# Tuning a nanobody against a cytochrome b5 heme-binding domain

The starting design is a nanobody modelled against a eukaryotic cytochrome b5 heme-binding domain-containing protein.

Target: MSDKFQPKTAVQLDPPRDDPITIEELSKYDGEQSDKMYIAIKGTIFDVSHNIKAYGIGKGYHVLVGRDASRALGKSSLKPEDTDLAVSWDYSVLDERQLKVLDDWFTFFSNRYNIVGKVSNIPSTSSAAKN

Starting binder: QVQLVESGGGLVQAGGSLRLSCTASGRTDGTNVMAWFRQAPGKERDRVSAILLLGDDTWYHDSVKGRFTISRDNAKNTVYLQMNSLKPEDTAVYYCAAHLRPTLGRAEEYDYWGQGTQVTVSS

Predicted structure:
């Protein structure tokens, strides 16, 4: 069995919740407008509020909070073009290797943080097909 | 495009301490894990410790838990391995390595490697 990173303390997770949360509502859970800090990955919303060391105001990964961070995590990039609220959800730009990185992050978060909802209004790319 | 440079190895008596450093240079984008491996003569290269750069999650091989501590200095792009209570069995070449995926990974999955630094614990 392959080894995995283990949390510093034992983690007890609540049953996942699937409450619908819009992108606009999600953006308020940023540790500034709310005491809560949420990050979404592939539309699944994780409560990262207790990890102030990584995600708190002024910390290096705070830029991911309040949004779906799929692009940034898949690209391993904290640059504004990958973290901006308007684009951070759009992981369609990832190649196969980057998708594996994104899936690894999803697994990592799933083992450490409570799932508190789903993003309800992720924009879709219009295709030639209608209806 | 990433270079890793180790330092801090040497000769020490059993029970002593050493601190290894690994400084990353070049483009470190996309690197998610830094790890220390060691290889003793006639043995496979074994992962000793690793740190996930997001949030500083750590991992230790059972043989070093409680004696070794991995940490990093964000400002210097440097990862440390503090090695205490050293034993002759810790004698090896220690390698710093970097991995693109946020997983521990086996040695062949690590993309970048330092040249290694010798640690010798006298019996």
């Amino acid at each position: 069995m392959s080894d995995k990173f283990q949390p510093k303390t034992a983690v007890q997770l609540d049953p996942p919740r699937d409450d619908p949360i819009t992108i606009e509502e999600l953006s308020k859970y940023d540790g500034e407008q709310s005491d809560k800090m949420y990050i979404a990955i592939k539309g699944t919303i994780f409560d990262v509020s207790h990890n102030i060391k990584a995600y708190g105001i002024g910390k290096g990964y705070h830029v991911l909070v309040g949004r779906d961070a799929s692009r940034a995590l898949g690209k391993s990039s904290l640059k504004p073009e990958d973290t901006d609220l308007a684009v951070s959800w759009d992981y369609s730009v990832l190649d196969e290797r980057q998708l594996k990185v994104l899936d690894d992050w999803f697994t990592f978060f799933s083992n450490r943080y409570n799932i508190v909802g789903k993003v309800s209004n992720i924009p879709s790319t219009s295709s030639a097909a209608k209806n | 495009q990433v270079q890793l440079v180790e330092s801090g190895g040497g000769l020490v008596q059993a029970g002593g301490s050493l601190r290894l450093s690994c400084t990353a240079s070049g483009r470190t984008d996309g690197t998610n894990v830094m790890a220390w491996f060691r290889q003793a003569p006639g043995k496979e290269r074994d992962r000793v410790s690793a740190i996930l750069l997001l949030g500083d999650d750590t991992w230790y091989h059972d043989s070093v838990k409680g004696r070794f501590t991995i940490s990093r200095d964000n400002a210097k792009n440097t990862v440390y391995l503090q090695m205490n209570s050293l034993k002759p069995e810790d004698t090896a070449v220690y390698y710093c390595a970097a991995h693109l995926r946020p997983t521990l990974g086996r040695a062949e999955e690590y993309d970048y490697w330092g040249q290694g630094t010798q640690v010798t614990v006298s019996s």

Numbering runs sequentially along each chain, not by an antibody scheme. The binder surrounds target F5 with V33, A50, L52, D57, W59 and L104, while its L52, L54 and P102 lie against an aromatic patch around target W105. Binder D29, D57 and R101 form salt bridges with target K79, R112 and D104, respectively. All structures and binding changes here are computed predictions, not measurements.

## Step 1: D29->S + L54->F + L104->I

Q: Is predicted binding worse or better with D29->S + L54->F + L104->I?

A: Better, and all three mutations carry forward. Binder I104 keeps leucine's packing against target D3, K4 and F5 and adds a backbone hydrogen bond to D3, perhaps because isoleucine favors an extended backbone. Binder S29 gives up the salt bridge, and F54 retains only the packing on target Y61. No single mutation can be credited.

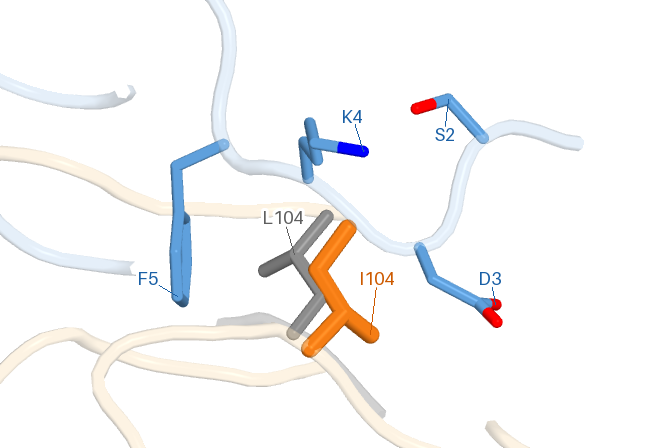
L104->I beside target D3, K4 and F5, with the old side chain gray, the new one orange and target residues blue. Throughout, dashed lines are the polar contacts of just the one model drawn; the description keeps to bonds found in a majority of the models.

## Step 2: F54->N + L100->Y

Q: What effect does F54->N + L100->Y have on modelled affinity?

A: It decreases, so both are dropped. Binder N54 still meets target Y61 and adds a hydrogen bond to Y55, while binder Y100, like leucine, only grazes the target. A polar amide may be a poor substitute for a ring among aromatic neighbors.

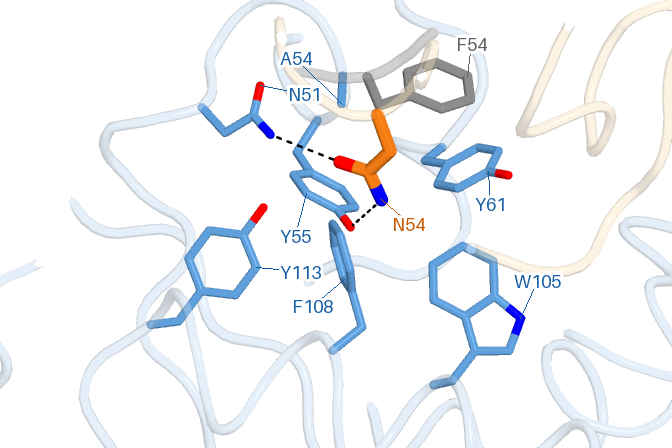
F54->N among target Y55, Y61, W105 and F108, with the old binder laid onto the new pose.

## Step 3: N32->I + P102->I + D111->T

Q: Which direction does predicted binding move with N32->I + P102->I + D111->T?

A: Downward, and none is kept. Binder I32 trades a hydrogen bond to target S76 for packing on W105. Binder I102 reaches target F108 but leaves V101, and binder 111 has no stable contact either way. The new hydrophobic contacts apparently do not repay the losses.

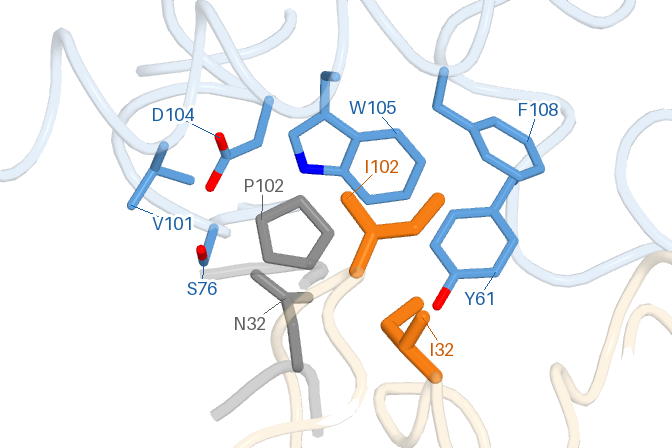
P102->I and N32->I near target S76, V101, W105 and F108.

## Step 4: F54->A + T58->E

Q: Is binding expected to be worse or better with F54->A + T58->E?

A: Worse, so the step 1 design stays. Binder A54 still touches target Y61, and binder 58 remains peripheral. The contacts explain little, though a methyl group presumably buries less surface than a phenyl ring.

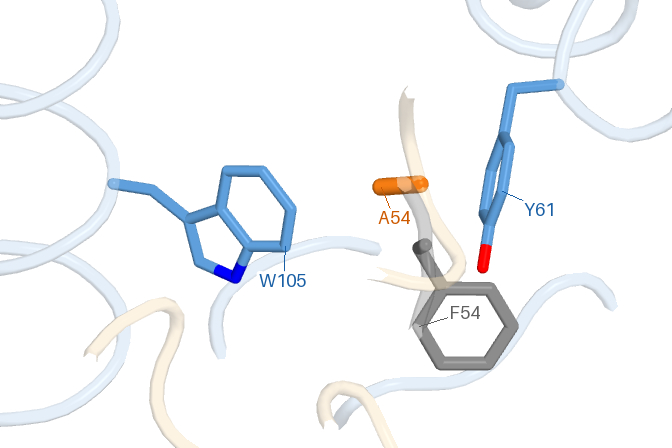
F54->A beside target Y61 and W105.

## Step 5: T58->W + I104->Y

Q: How does T58->W + I104->Y affect computed affinity?

A: It decreases sharply, and both are discarded. Binder W58 engages target K8, and binder Y104 extends to target S2. However, binder R47, A50 and D57 lose their respective contacts with target D3, F5 and F108, suggesting that the added bulk disturbs the surrounding fit.

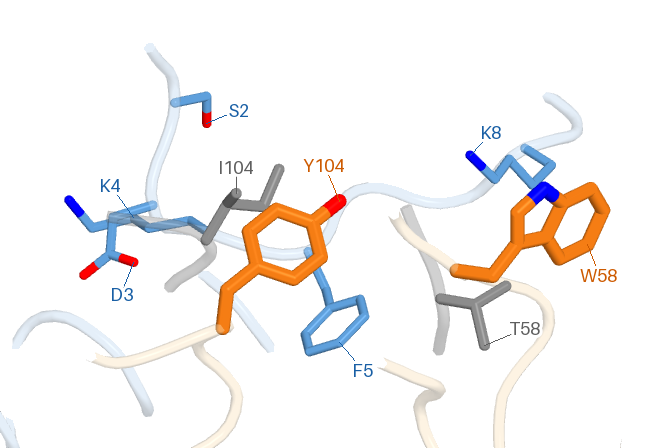
I104->Y and T58->W with target S2, D3, F5 and K8.

## Step 6: L52->I + I104->L + A107->D

Q: Which way does modelled binding move with L52->I + I104->L + A107->D?

A: Downward, so none carries forward. Binder I52 loses target W105, and binder L104 loses the backbone hydrogen bond to target D3. Binder 107 still has no lasting contact. Leucine and isoleucine are the same size, so where they branch may matter.

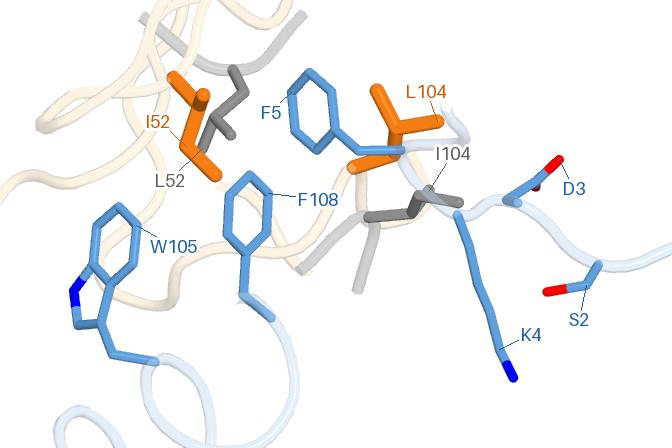
I104->L and L52->I with target D3, F5, W105 and F108.

## Step 7: T58->M + T103->L

Q: Is computed binding worse or better with T58->M + T103->L?

A: Much worse, and both are dropped. Like the threonines they replace, binder M58 brushes target F5 and K8, and binder L103 rests on target D104. The contacts do not explain the fall.

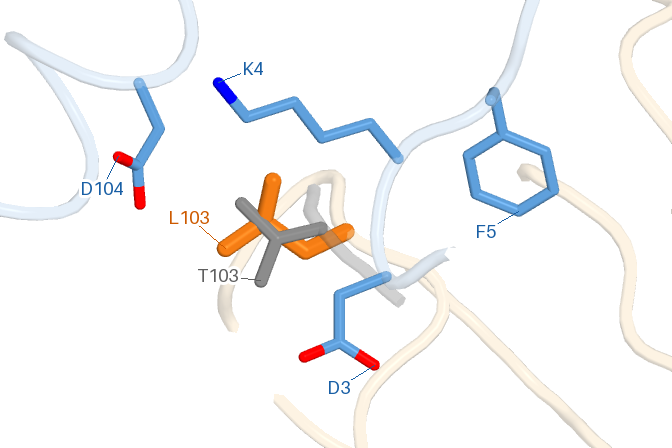
T103->L near target D3, K4, F5 and D104.

## Step 8: D57->V + W59->L + T103->Y

Q: What does D57->V + W59->L + T103->Y do to predicted affinity?

A: It decreases greatly, and none is kept. The binder cannot be placed reliably, so its new contacts are unknown. Previously, binder D57 and W59 flanked target F5, and binder T103 met target D104. Valine cannot keep the salt bridge to target R112, which is one plausible cost.

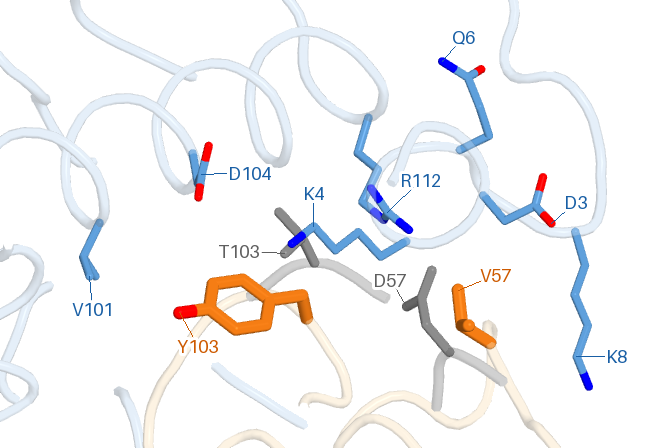
D57->V and T103->Y with target K8, D104 and R112.

## Step 9: S29->N + L52->Y + R101->Q

Q: Where does predicted binding go with S29->N + L52->Y + R101->Q?

A: Steeply downward, leaving step 1 as the best design so far. Again the pose is uncertain. Tyrosine may crowd the space binder L52 fills between target F5, W105 and F108, and glutamine lacks the charge that pairs binder R101 with target D104.

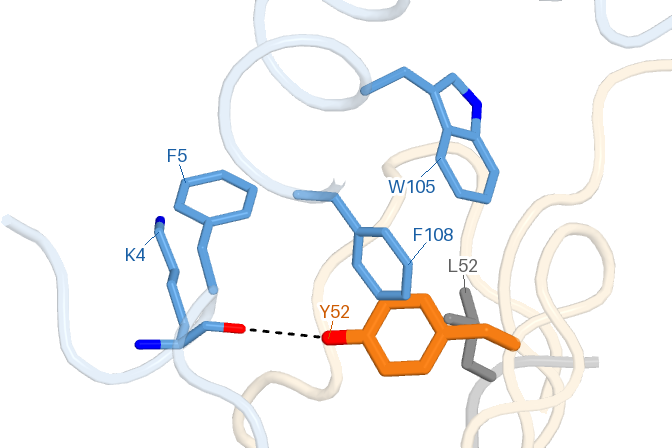
L52->Y among target F5, W105 and F108.

## Step 10: D57->E + T103->I

Q: Is modelled binding worse or better with D57->E + T103->I?

A: Better, and both join the best design so far. Binder E57 keeps the salt bridge to target R112 and now also packs against it, plausibly through its extra methylene. Binder I103 meets target D104 as threonine did. Either mutation could drive the gain.

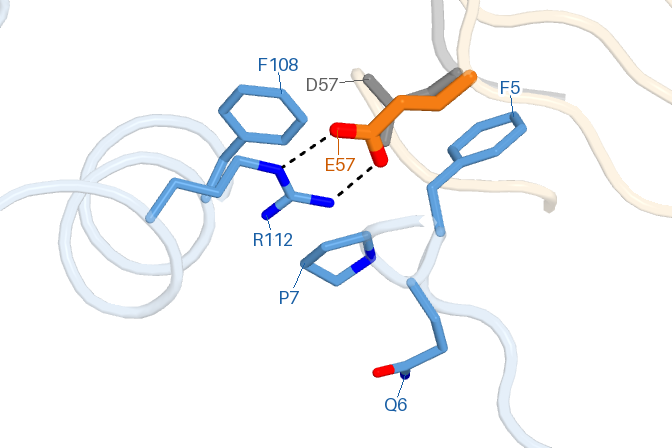
D57->E beside target F5, F108 and R112.

## Step 11: G30->S + P102->M

Q: How does computed affinity respond to G30->S + P102->M?

A: It increases, and both carry forward. Binder M102 keeps proline's packing on target D104 and W105, reaches F108 and adds a backbone hydrogen bond to D104. Its flexible side chain may mold to the rings. Binder S30 makes no stable contact. Elsewhere, binder G105 and E109 gain backbone hydrogen bonds to target D3 and R97, while binder N32, D56 and E57 lose their respective contacts with target S76, K53 and F108.

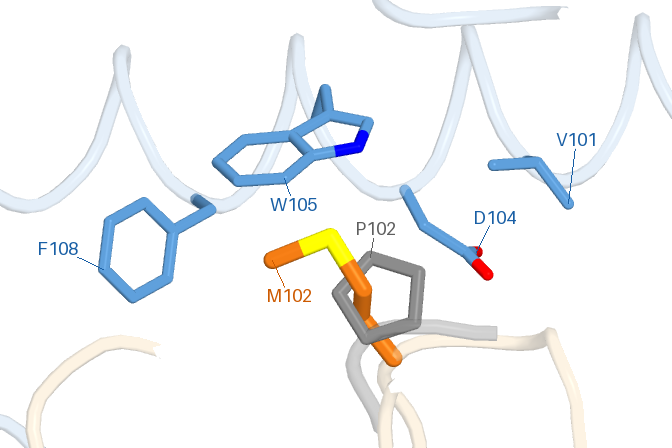
P102->M with target V101, D104, W105 and F108.

## Step 12: E57->D + M102->P

Q: Which direction does modelled binding take with E57->D + M102->P?

A: Sharply downward, so neither reversal is kept. Binder D57 still pairs with target R112, but binder P102 loses target F108 and the hydrogen bond to D104. Backbone bonds to target K8 and D3 also vanish, suggesting a wider shift.

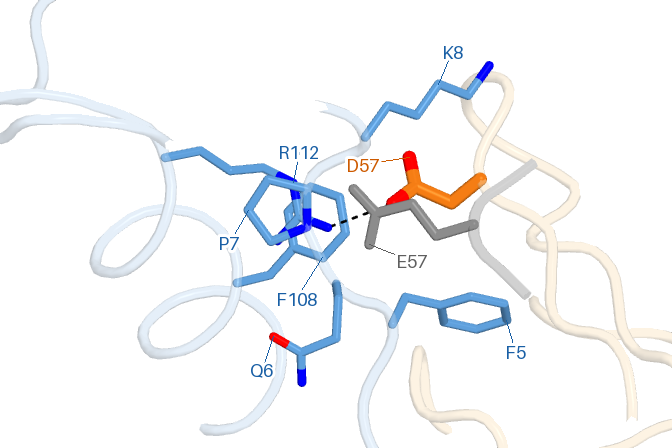
E57->D near target F5, K8, F108 and R112.

## Step 13: M102->P + I104->L

Q: Is predicted binding worse or better with M102->P + I104->L?

A: Much worse, and both are dropped. Binder L104 preserves isoleucine's contacts this time, while binder P102 again loses target F108 and the bond to D104. Proline, rigid and lacking a backbone NH, is the likelier cause.

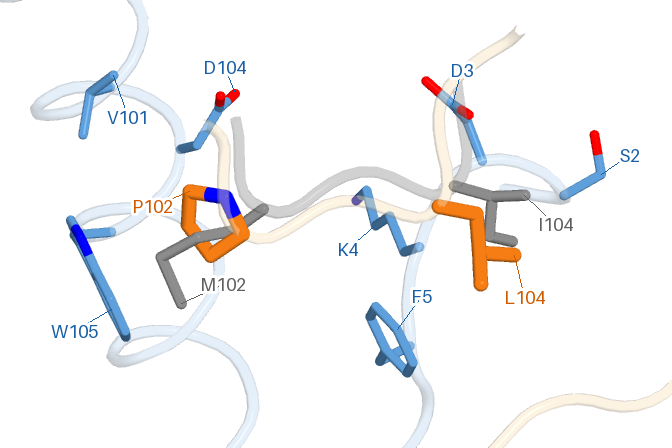
I104->L and M102->P with target D3, F5, D104 and W105.

## Step 14: L52->F + I103->L

Q: What is the expected effect of L52->F + I103->L on affinity?

A: It decreases greatly, so neither stays. No dependable pose emerges. Beforehand, binder L52 sits against target F5 and F108, and binder I103 against target D3. A ring may be too bulky at 52, and leucine at 103 lacks the branch near the backbone that threonine and isoleucine share.

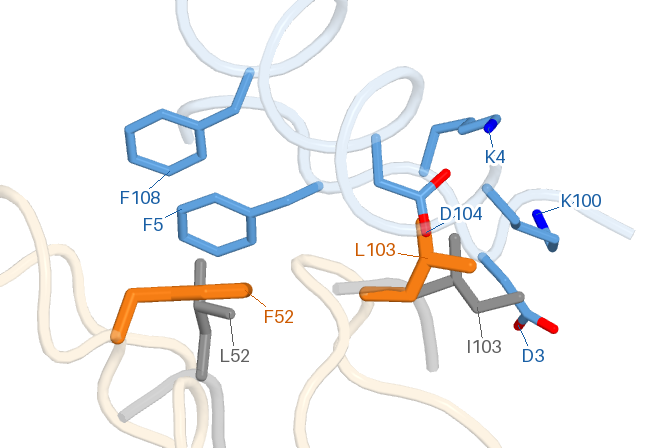
I103->L and L52->F with target D3, F5, D104 and F108.

## Step 15: F54->L + M102->P

Q: Which way does computed binding move with F54->L + M102->P?

A: Far downward, and both are discarded. Binder L54 keeps target Y61 and W105 and gains Y55, but loses A54 and F108. Binder P102 also loses target F108, along with the bond to D104. Thinner coverage of that ring may contribute.

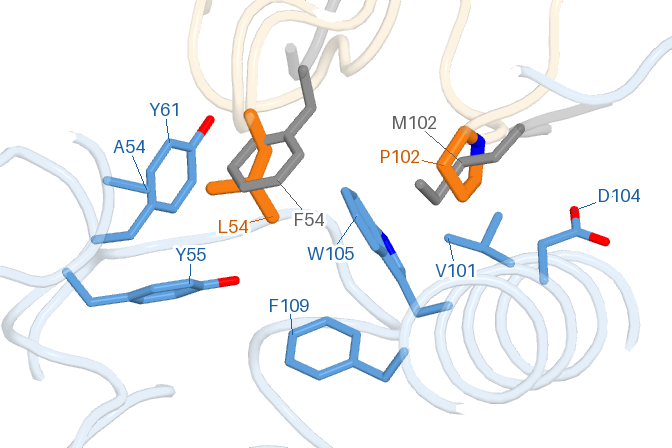
F54->L and M102->P with target Y55, Y61, D104 and W105.

## The resulting design

The step 11 design is the best overall, predicted to bind far better than the start, with a confidently modelled interface. It carries D29->S + G30->S + L54->F + D57->E + P102->M + T103->I + L104->I.

Final binder: QVQLVESGGGLVQAGGSLRLSCTASGRTSSTNVMAWFRQAPGKERDRVSAILLFGDETWYHDSVKGRFTISRDNAKNTVYLQMNSLKPEDTAVYYCAAHLRMIIGRAEEYDYWGQGTQVTVSS

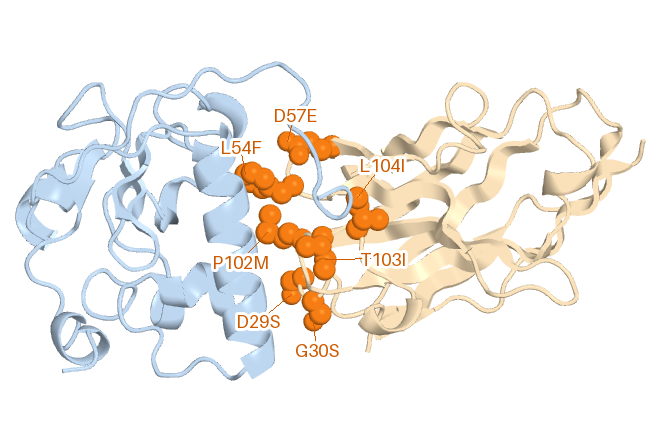
The final complex, with the target pale blue, the binder pale orange and the changed side chains as orange spheres.

## What this target wants

Mutations always come in groups here, so each preference is an inference. The predictions favor hydrophobic cover for the target's aromatic rings: binder V33, A50, L52 and I104 around target F5, and binder F54 and M102 over target W105 and F108, with F54 also reaching target Y61. Around this core, they favor salt bridges from binder R47, E57, R101 and D111 to target D3, R112, D104 and R97, respectively, plus backbone hydrogen bonds to target D3 and K8.

On the binder, the predictions favor leucine over isoleucine or a ring at 52, phenylalanine over smaller residues at 54, an acid at 57, threonine at 58, and isoleucine over leucine or tyrosine at 103 and 104. Most consistently, they favor keeping flexible methionine at 102 and avoiding a return to proline.